# Side-chain swaps in a minibinder against a bacterial DUF3168 domain-containing protein

Target sequence: MVNSIKQAIADKLVELYPLSTVYDENVPQNFKMPSFLISLINQDYEKRINQKYKSCVSFNIDYFSGQSTAKINLDCLNVQLDLFRAFDLIGSYRVLNKQAKITDKVLHFTFDINYSEMIPETGIVMKSQTTNTKL

Starting binder sequence: NLTPKEQKIEARTEYTVALFRLMDAALEDGELAPDDALQRIRRRFFARFRAIDAAMEEERRRRQ

Folding the sequences together gives this model.
Amino acid sequence: MVNSIKQAIADKLVELYPLSTVYDENVPQNFKMPSFLISLINQDYEKRINQKYKSCVSFNIDYFSGQSTAKINLDCLNVQLDLFRAFDLIGSYRVLNKQAKITDKVLHFTFDINYSEMIPETGIVMKSQTTNTKL
Amino acid sequence: NLTPKEQKIEARTEYTVALFRLMDAALEDGELAPDDALQRIRRRFFARFRAIDAAMEEERRRRQ
């Protein structure tokens, strides 16, 4: 589930910023700018009834401007506005608790996604092709 | 007093600021970022992130 959400975040960023590079969790030595870095911050699970789980995942997106030093903060503010406007839905998931700050010329955009899922118990797959002949 | 989630956000912020500073300096000189500097920044961050996770797990065990 988390990997599919990360892919949906990346797809949305590519749609919005086709000239930017998108990194997942780590950056290479040939790190390019402008770019985004997607990170999982936190994940909480709460078991509900009948193997249903309620999950809250928190993501961070860092934006690294490719602009000159004098223009970085303005560029980050523009990206901040774009992300706040565009990040209402990621795939089928509703985005909650959007927060942003610009710290030392890096934009940090944090948000949560809540979802419920059914996680089957590990074990024998119960498959029955038996027909009840008494009816 | 920061929650564990806020501590993780702070750790991530420090990491990406350090990354940006390294990359910005390298690009200004027309060079690649030194790999050893990149690895040191990465190791410092993951060590801090793992420590926060370990503290959260220890606290969870004490409450159970």

The site is a β-sheet face with flanking loops. On the target's strands, hydrophobic Ile41, Phe64 and Val106 lie among polar Ser39, Asn60, Asp62 and His108, while one loop supplies Val27, Gln29, Phe31 and Met33. The 64-residue binder has two helices joined by a loop and meets the site mainly through helix 1.

All structures and effects on binding are a model's predictions, not measurements. Each round makes one swap in the parent, the best design so far, and a swap is carried forward only where stated.

## Round 1: Y15R

Binder Tyr15, in helix 1, only grazes target Glu25 and Val27. With Y15R, predicted binding drops sharply. The variant cannot be placed reliably on the target. Tyrosine's sparse contacts do not explain so large an effect.

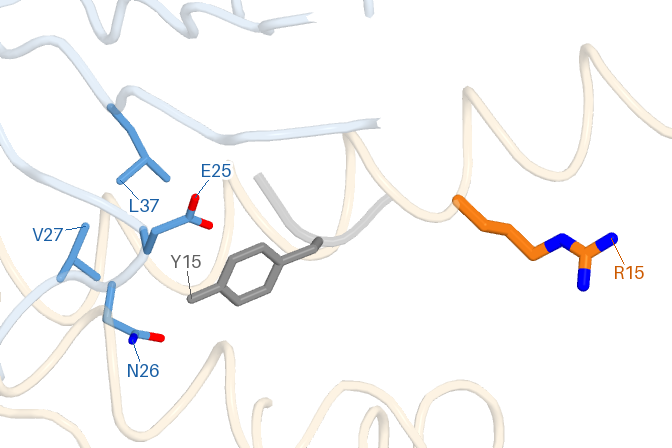
Y15R overlaid on the parent's pose, with the old side chain gray, the new one orange, and target Glu25, Asn26, Val27 and Leu37 blue. Here and below, any dashes link polar atoms that lie close in one sampled model; the text goes by what most predictions agree on, which may be fewer bonds.

## Round 2: F20G

Binder Phe20, in helix 1, nestles against target Met33, Phe64 and Val106. In silico, F20G should lower affinity greatly. No dependable binding mode emerges, probably because glycine leaves this hydrophobic patch uncovered and also favors a helix less.

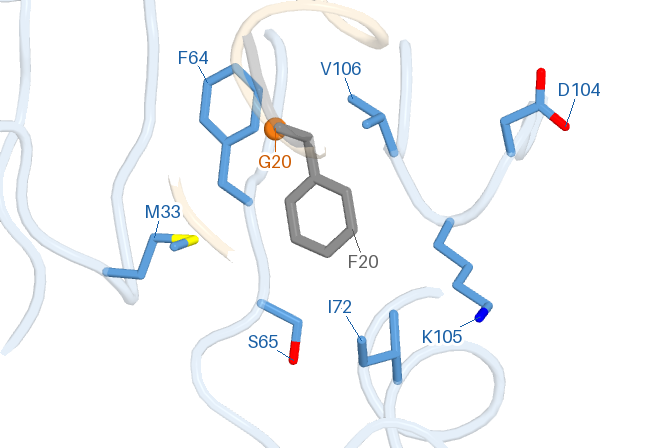
F20G overlaid on the parent's pose, near target Met33, Phe64 and Val106.

## Round 3: T16S

Binder Thr16, midway along helix 1, hydrogen-bonds to target Asp62 and rests against it and Phe64. By the model's reckoning, the T16S variant is a stronger binder, and it becomes the parent. Serine keeps the same contacts, which suggests that the hydroxyl is useful while threonine's methyl crowds a tight spot.

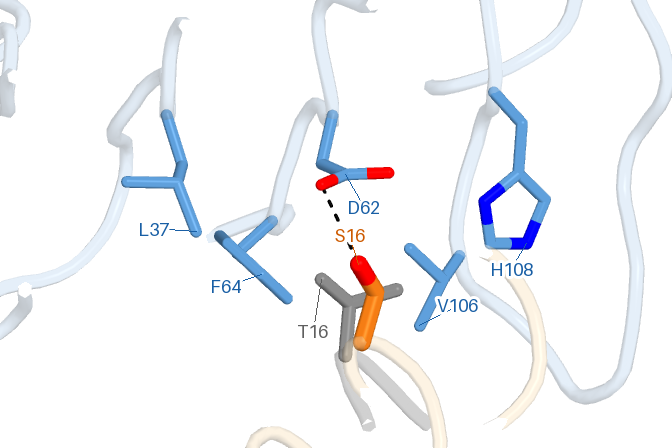
T16S beside target Asp62, Phe64 and His108.

## Round 4: M23F

Binder Met23, late in helix 1, touches target Phe31. When M23F is made, predicted binding goes up, and the swap is kept. Phenylalanine reaches target Val27 and Gln29 as well as Phe31, so its broad ring likely covers this loop better than flexible methionine does.

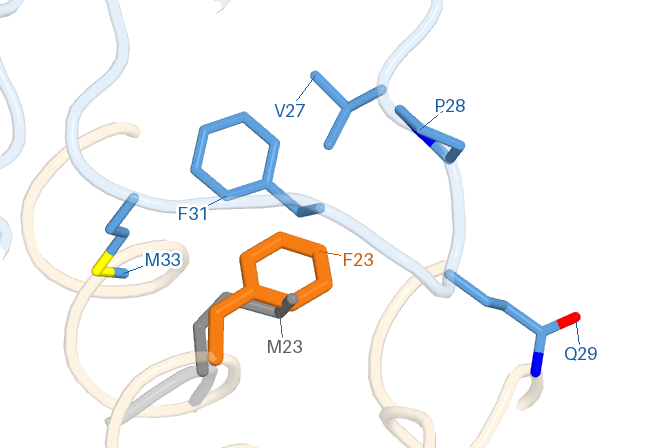
M23F with target Val27, Gln29 and Phe31.

## Round 5: V17L

Binder Val17, in helix 1, lies against target Asp104. In silico, V17L should weaken binding substantially. Leucine adds target Thr103 and Val106, but binder Thr13 loses target Lys101 and binder Leu19 loses target Val27. The longer side chain may wedge the helix out of position.

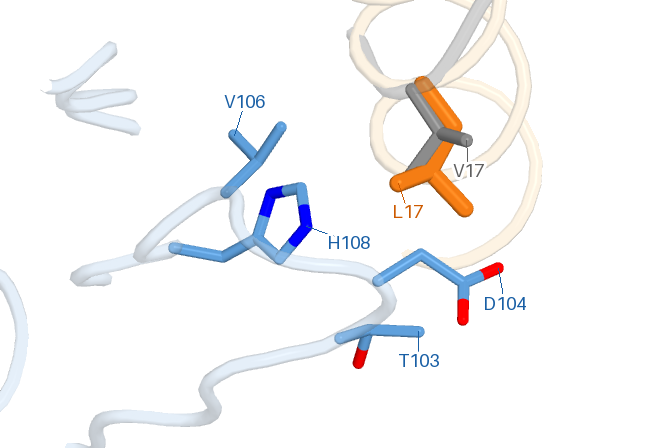
V17L near target Thr103, Asp104 and Val106.

## Round 6: I9Q

Binder Ile9, early in helix 1, contacts target Ile41 and Thr110. The model rates the I9Q variant a weaker binder than the parent. Glutamine merely brushes both residues, and binder Leu19 loses target Val27. A polar amide probably suits this nonpolar contact poorly.

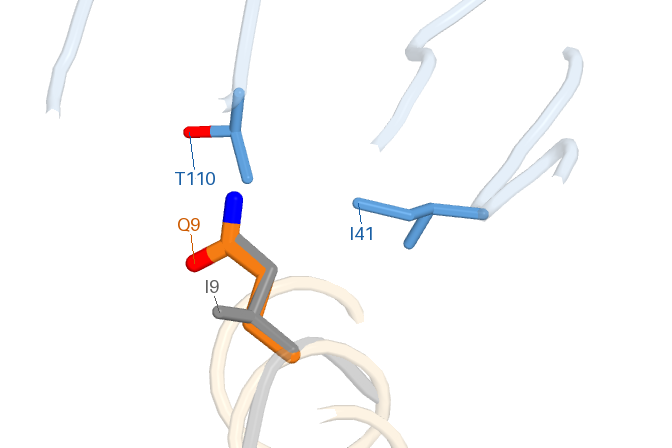
I9Q facing target Ile41 and Thr110.

## Round 7: D35L

Binder Asp35, in helix 2, leans on target Gln29. With D35L, predicted binding stays about the same. Leucine keeps that contact, although binder Ile9 loses target Thr110. The negative charge appears dispensable here.

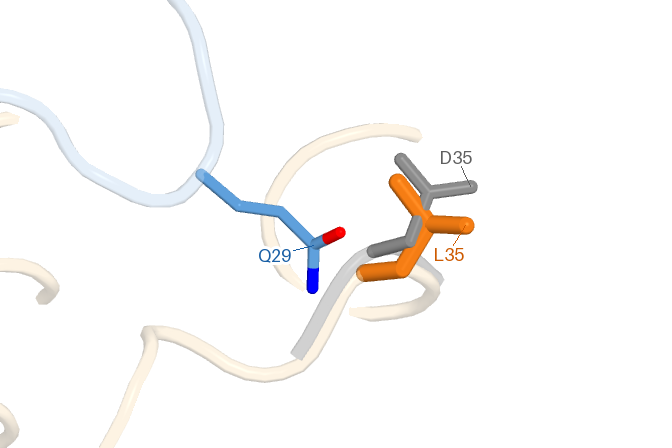
D35L beside target Gln29.

## Round 8: F49L

Binder Phe49, in helix 2, meets target Ile41. In silico, F49L should leave affinity essentially unaltered. Leucine makes no lasting target contact, and binder Lys8 loses its contacts with target Ile41 and Asn42. These interactions seem to contribute little.

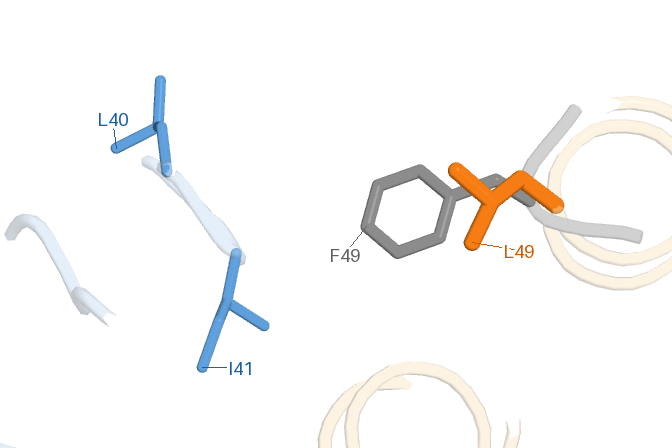
F49L near target Leu40 and Ile41.

## Round 9: S16N

Binder Ser16 hydrogen-bonds to target Asp62 and sits against Phe64. By the model's reckoning, the S16N variant binds far more weakly than the parent. Asparagine retains both partners, but binder Thr13 and Leu19 lose target Lys101 and Val27, respectively. As with threonine, anything larger than serine may be a poor fit.

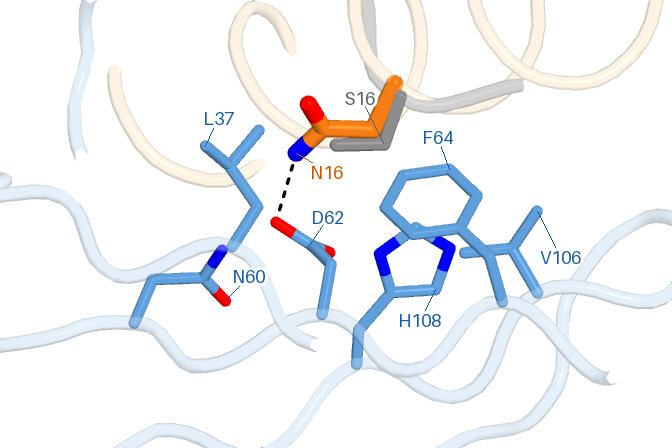
S16N among target Asn60, Asp62, Phe64 and His108.

## Round 10: F20V

In the current parent, Phe20 touches target Met33, Phe64, Ile72, Lys105 and Val106. When F20V is made, predicted binding falls steeply. Valine reaches only Phe64 and Val106, and binder Ser16 fits less closely against target Asp62. Like glycine, valine is probably too small for this patch.

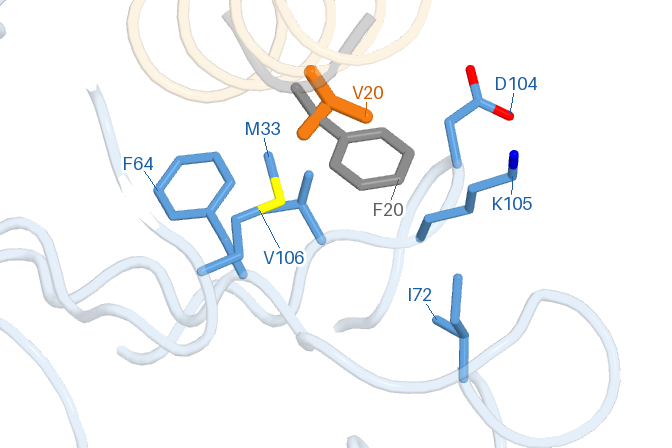
F20V with target Met33, Phe64, Ile72 and Val106.

## Round 11: A33N

Ala33, in the binder's loop, hydrogen-bonds through its backbone to target Gln29. In silico, A33N should have little effect on affinity. Asparagine has no stable target partner, and helix 1 loses interactions with target Ser39, Asn42 and Thr110. Helix 2 meanwhile gains contacts with target Asn42 and Asp44, which may compensate.

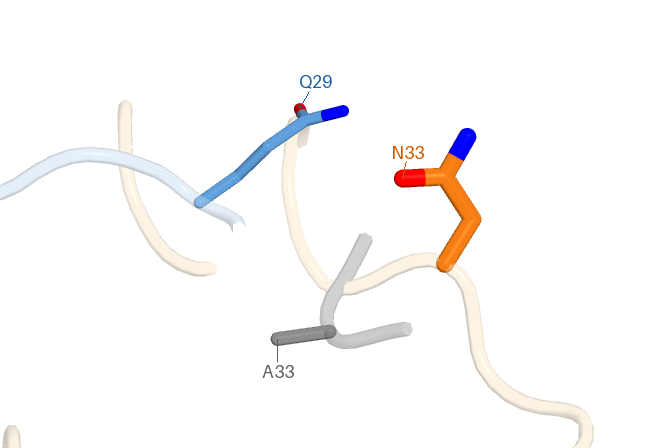
A33N near target Gln29, with the parent overlaid on the variant's pose.

## Round 12: L38M

Binder Leu38, in helix 2, rests on target Gln29. The model rates the L38M variant a weaker binder than the parent. Methionine touches target Pro28 as well as Gln29, so the contacts do not explain the decline, though its greater flexibility may carry a cost.

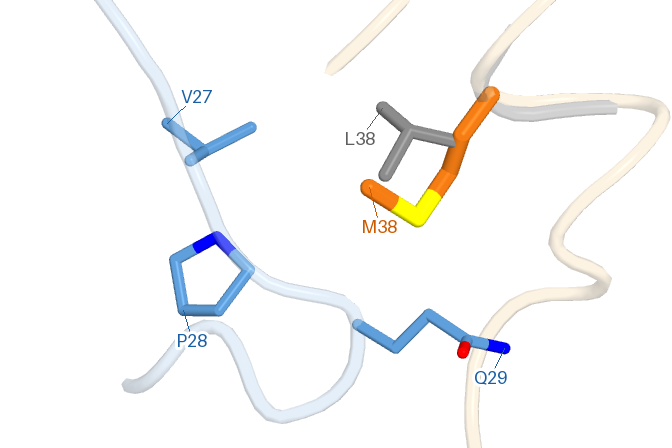
L38M beside target Val27, Pro28 and Gln29.

## Round 13: K8N

Binder Lys8, in helix 1, lies along target Ile41 and hydrogen-bonds to Asn42. With K8N, predicted binding holds roughly steady. Asparagine still touches Ile41 and bonds to its backbone. Binder Met56 and Arg63 gain target contacts while Leu19 and Phe49 lose theirs, apparently an even trade.

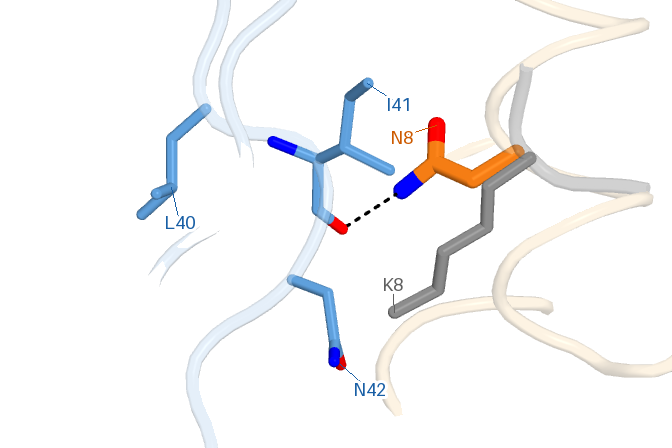
K8N with target Leu40, Ile41 and Asn42.

## Round 14: F20Y

Binder Phe20 occupies the patch around target Met33, Phe64 and Val106. In silico, F20Y should leave affinity about where it is. Tyrosine keeps the ring's partners except target Ile72, with some contacts shifting elsewhere on helix 1. Set beside glycine and valine, this suggests that a large aromatic ring is what matters.

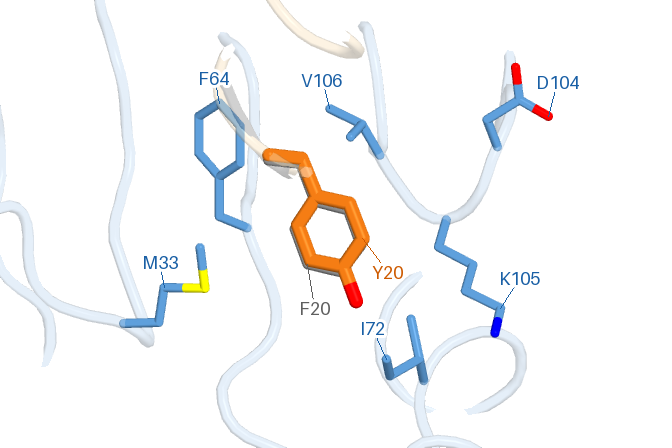
F20Y among target Met33, Phe64, Ile72 and Val106.

## Round 15: R12Q

Binder Arg12, in helix 1, forms a salt bridge with target Glu25 and a hydrogen bond with Ser39. By the model's reckoning, the R12Q variant binds more strongly, and it becomes the parent. Glutamine gives up the salt bridge but hydrogen-bonds to target Ser39 and Asp62 and touches Ile41 and Asn60. The shorter amide likely fits this polar cluster better. Elsewhere, binder Met56 and Arg60 engage target Asn42 through Asp44, while binder Lys8 loses a hydrogen bond and Phe49 leaves target Ile41.

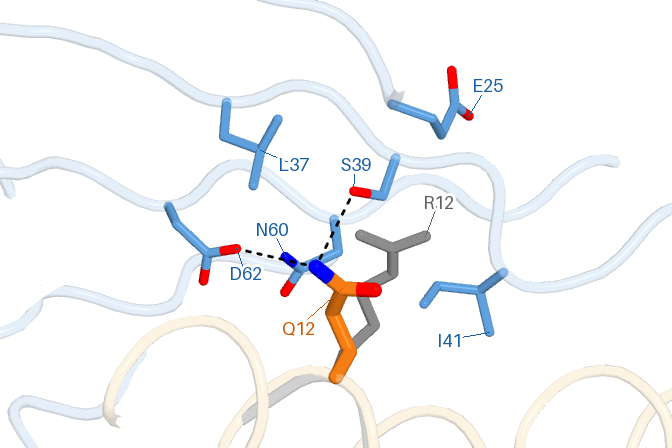
R12Q with target Glu25, Ser39, Asn60 and Asp62.

## Round 16: Q12F

Binder Gln12 hydrogen-bonds to target Ser39 and Asp62. When Q12F is made, predicted binding goes down. The ring lies across target Ser39, Leu40, Ile41 and Asn60 but can form neither bond. Contacts also shift elsewhere, though the lost polar pairing is a plausible cause.

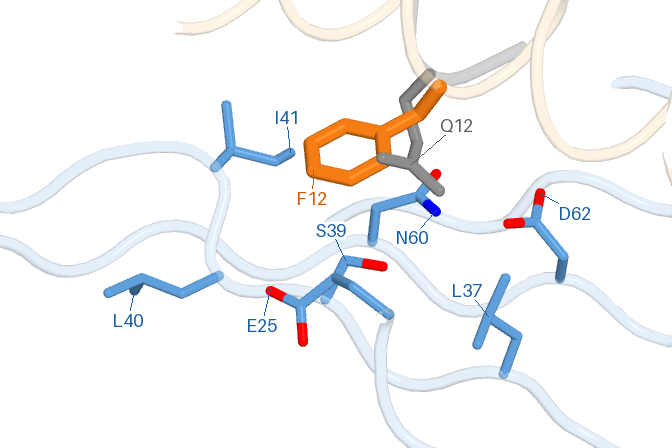
Q12F near target Ser39, Ile41, Asn60 and Asp62.

## Round 17: Y15I

Binder Tyr15 now makes only glancing contact with target Val27 and Leu37. In silico, Y15I should reduce affinity severely. As with arginine, the model finds no reliable placement. Tyrosine may support the binder's fold or docking geometry in a way its target contacts do not reveal.

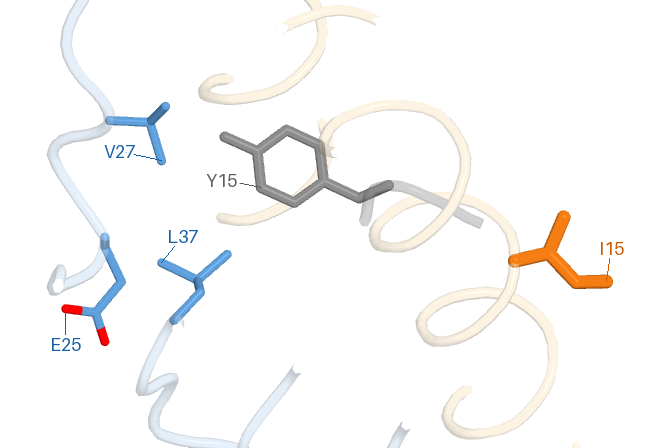
Y15I overlaid on the parent's pose, near target Glu25, Val27 and Leu37.

## Round 18: D24N

Binder Asp24, late in helix 1, just reaches target Met33. The model rates the D24N variant about as good a binder as the parent. Asparagine makes the same faint contact, so charge seems unimportant at this edge.

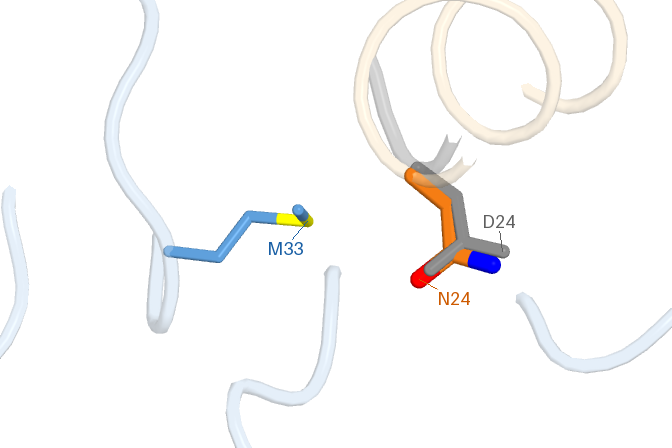
D24N beside target Met33.

## Round 19: A33H

Binder Ala33 holds target Gln29 by a backbone hydrogen bond. With A33H, predicted binding goes down. Histidine finds no lasting partner, and binder Phe23 and Leu32 lose target Val27 and Asn30, respectively. Asparagine also loses the backbone bond, without a net penalty, so the wider loosening along the target's loop is the likelier cause.

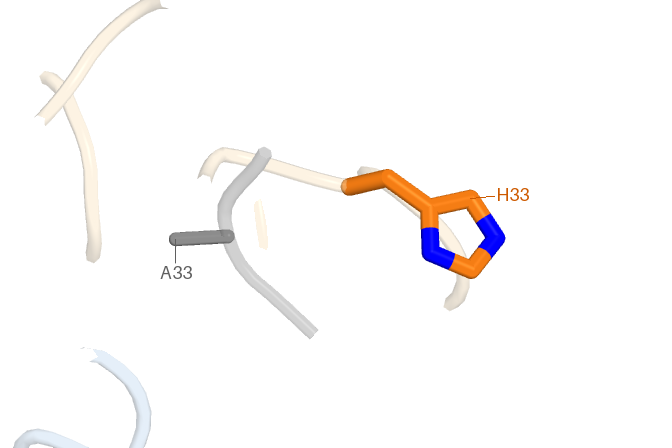
A33H with the parent overlaid on the variant's pose and no target residue near enough to draw.

## The best design

The best design of the series carries T16S, M23F and R12Q and is predicted to bind far better than the start.

Final binder sequence: NLTPKEQKIEAQTEYSVALFRLFDAALEDGELAPDDALQRIRRRFFARFRAIDAAMEEERRRRQ

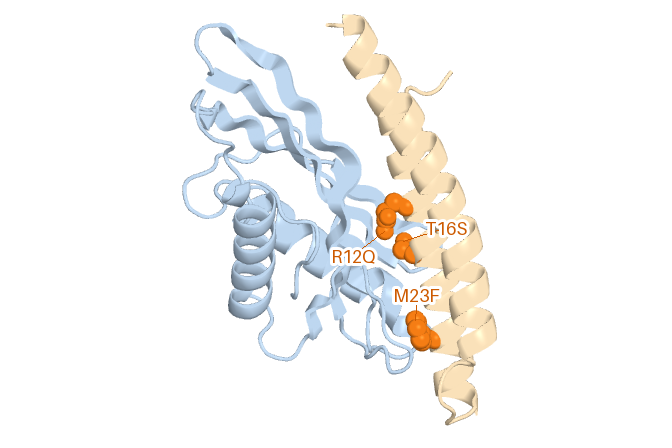
The final complex, with the target pale blue, the binder pale orange and the side chains that differ from the start as orange spheres.

## What this target wants from a binder

The predictions favor a helix seated closely on the sheet, with compact polar side chains at its center. Binder Gln12 hydrogen-bonds to target Ser39 and Asp62, and binder Ser16 to target Asp62 and His108. Aromatic rings are favored farther along: phenylalanine or tyrosine at binder position 20, over target Met33, Phe64 and Val106, and phenylalanine at 23, against the target's loop. They also favor keeping binder Ile9, Val17, Leu38 and Tyr15, the last despite its sparse contacts.

The changes they disfavor are extra bulk at binder positions 16 and 17, small residues at 20, arginine or phenylalanine at 12, a polar amide at 9, and histidine at 33. Positions 8, 24, 35 and 49 tolerate the swaps tried. A side chain that touches more of the target does not always improve predicted binding, particularly when its neighbors lose their own contacts.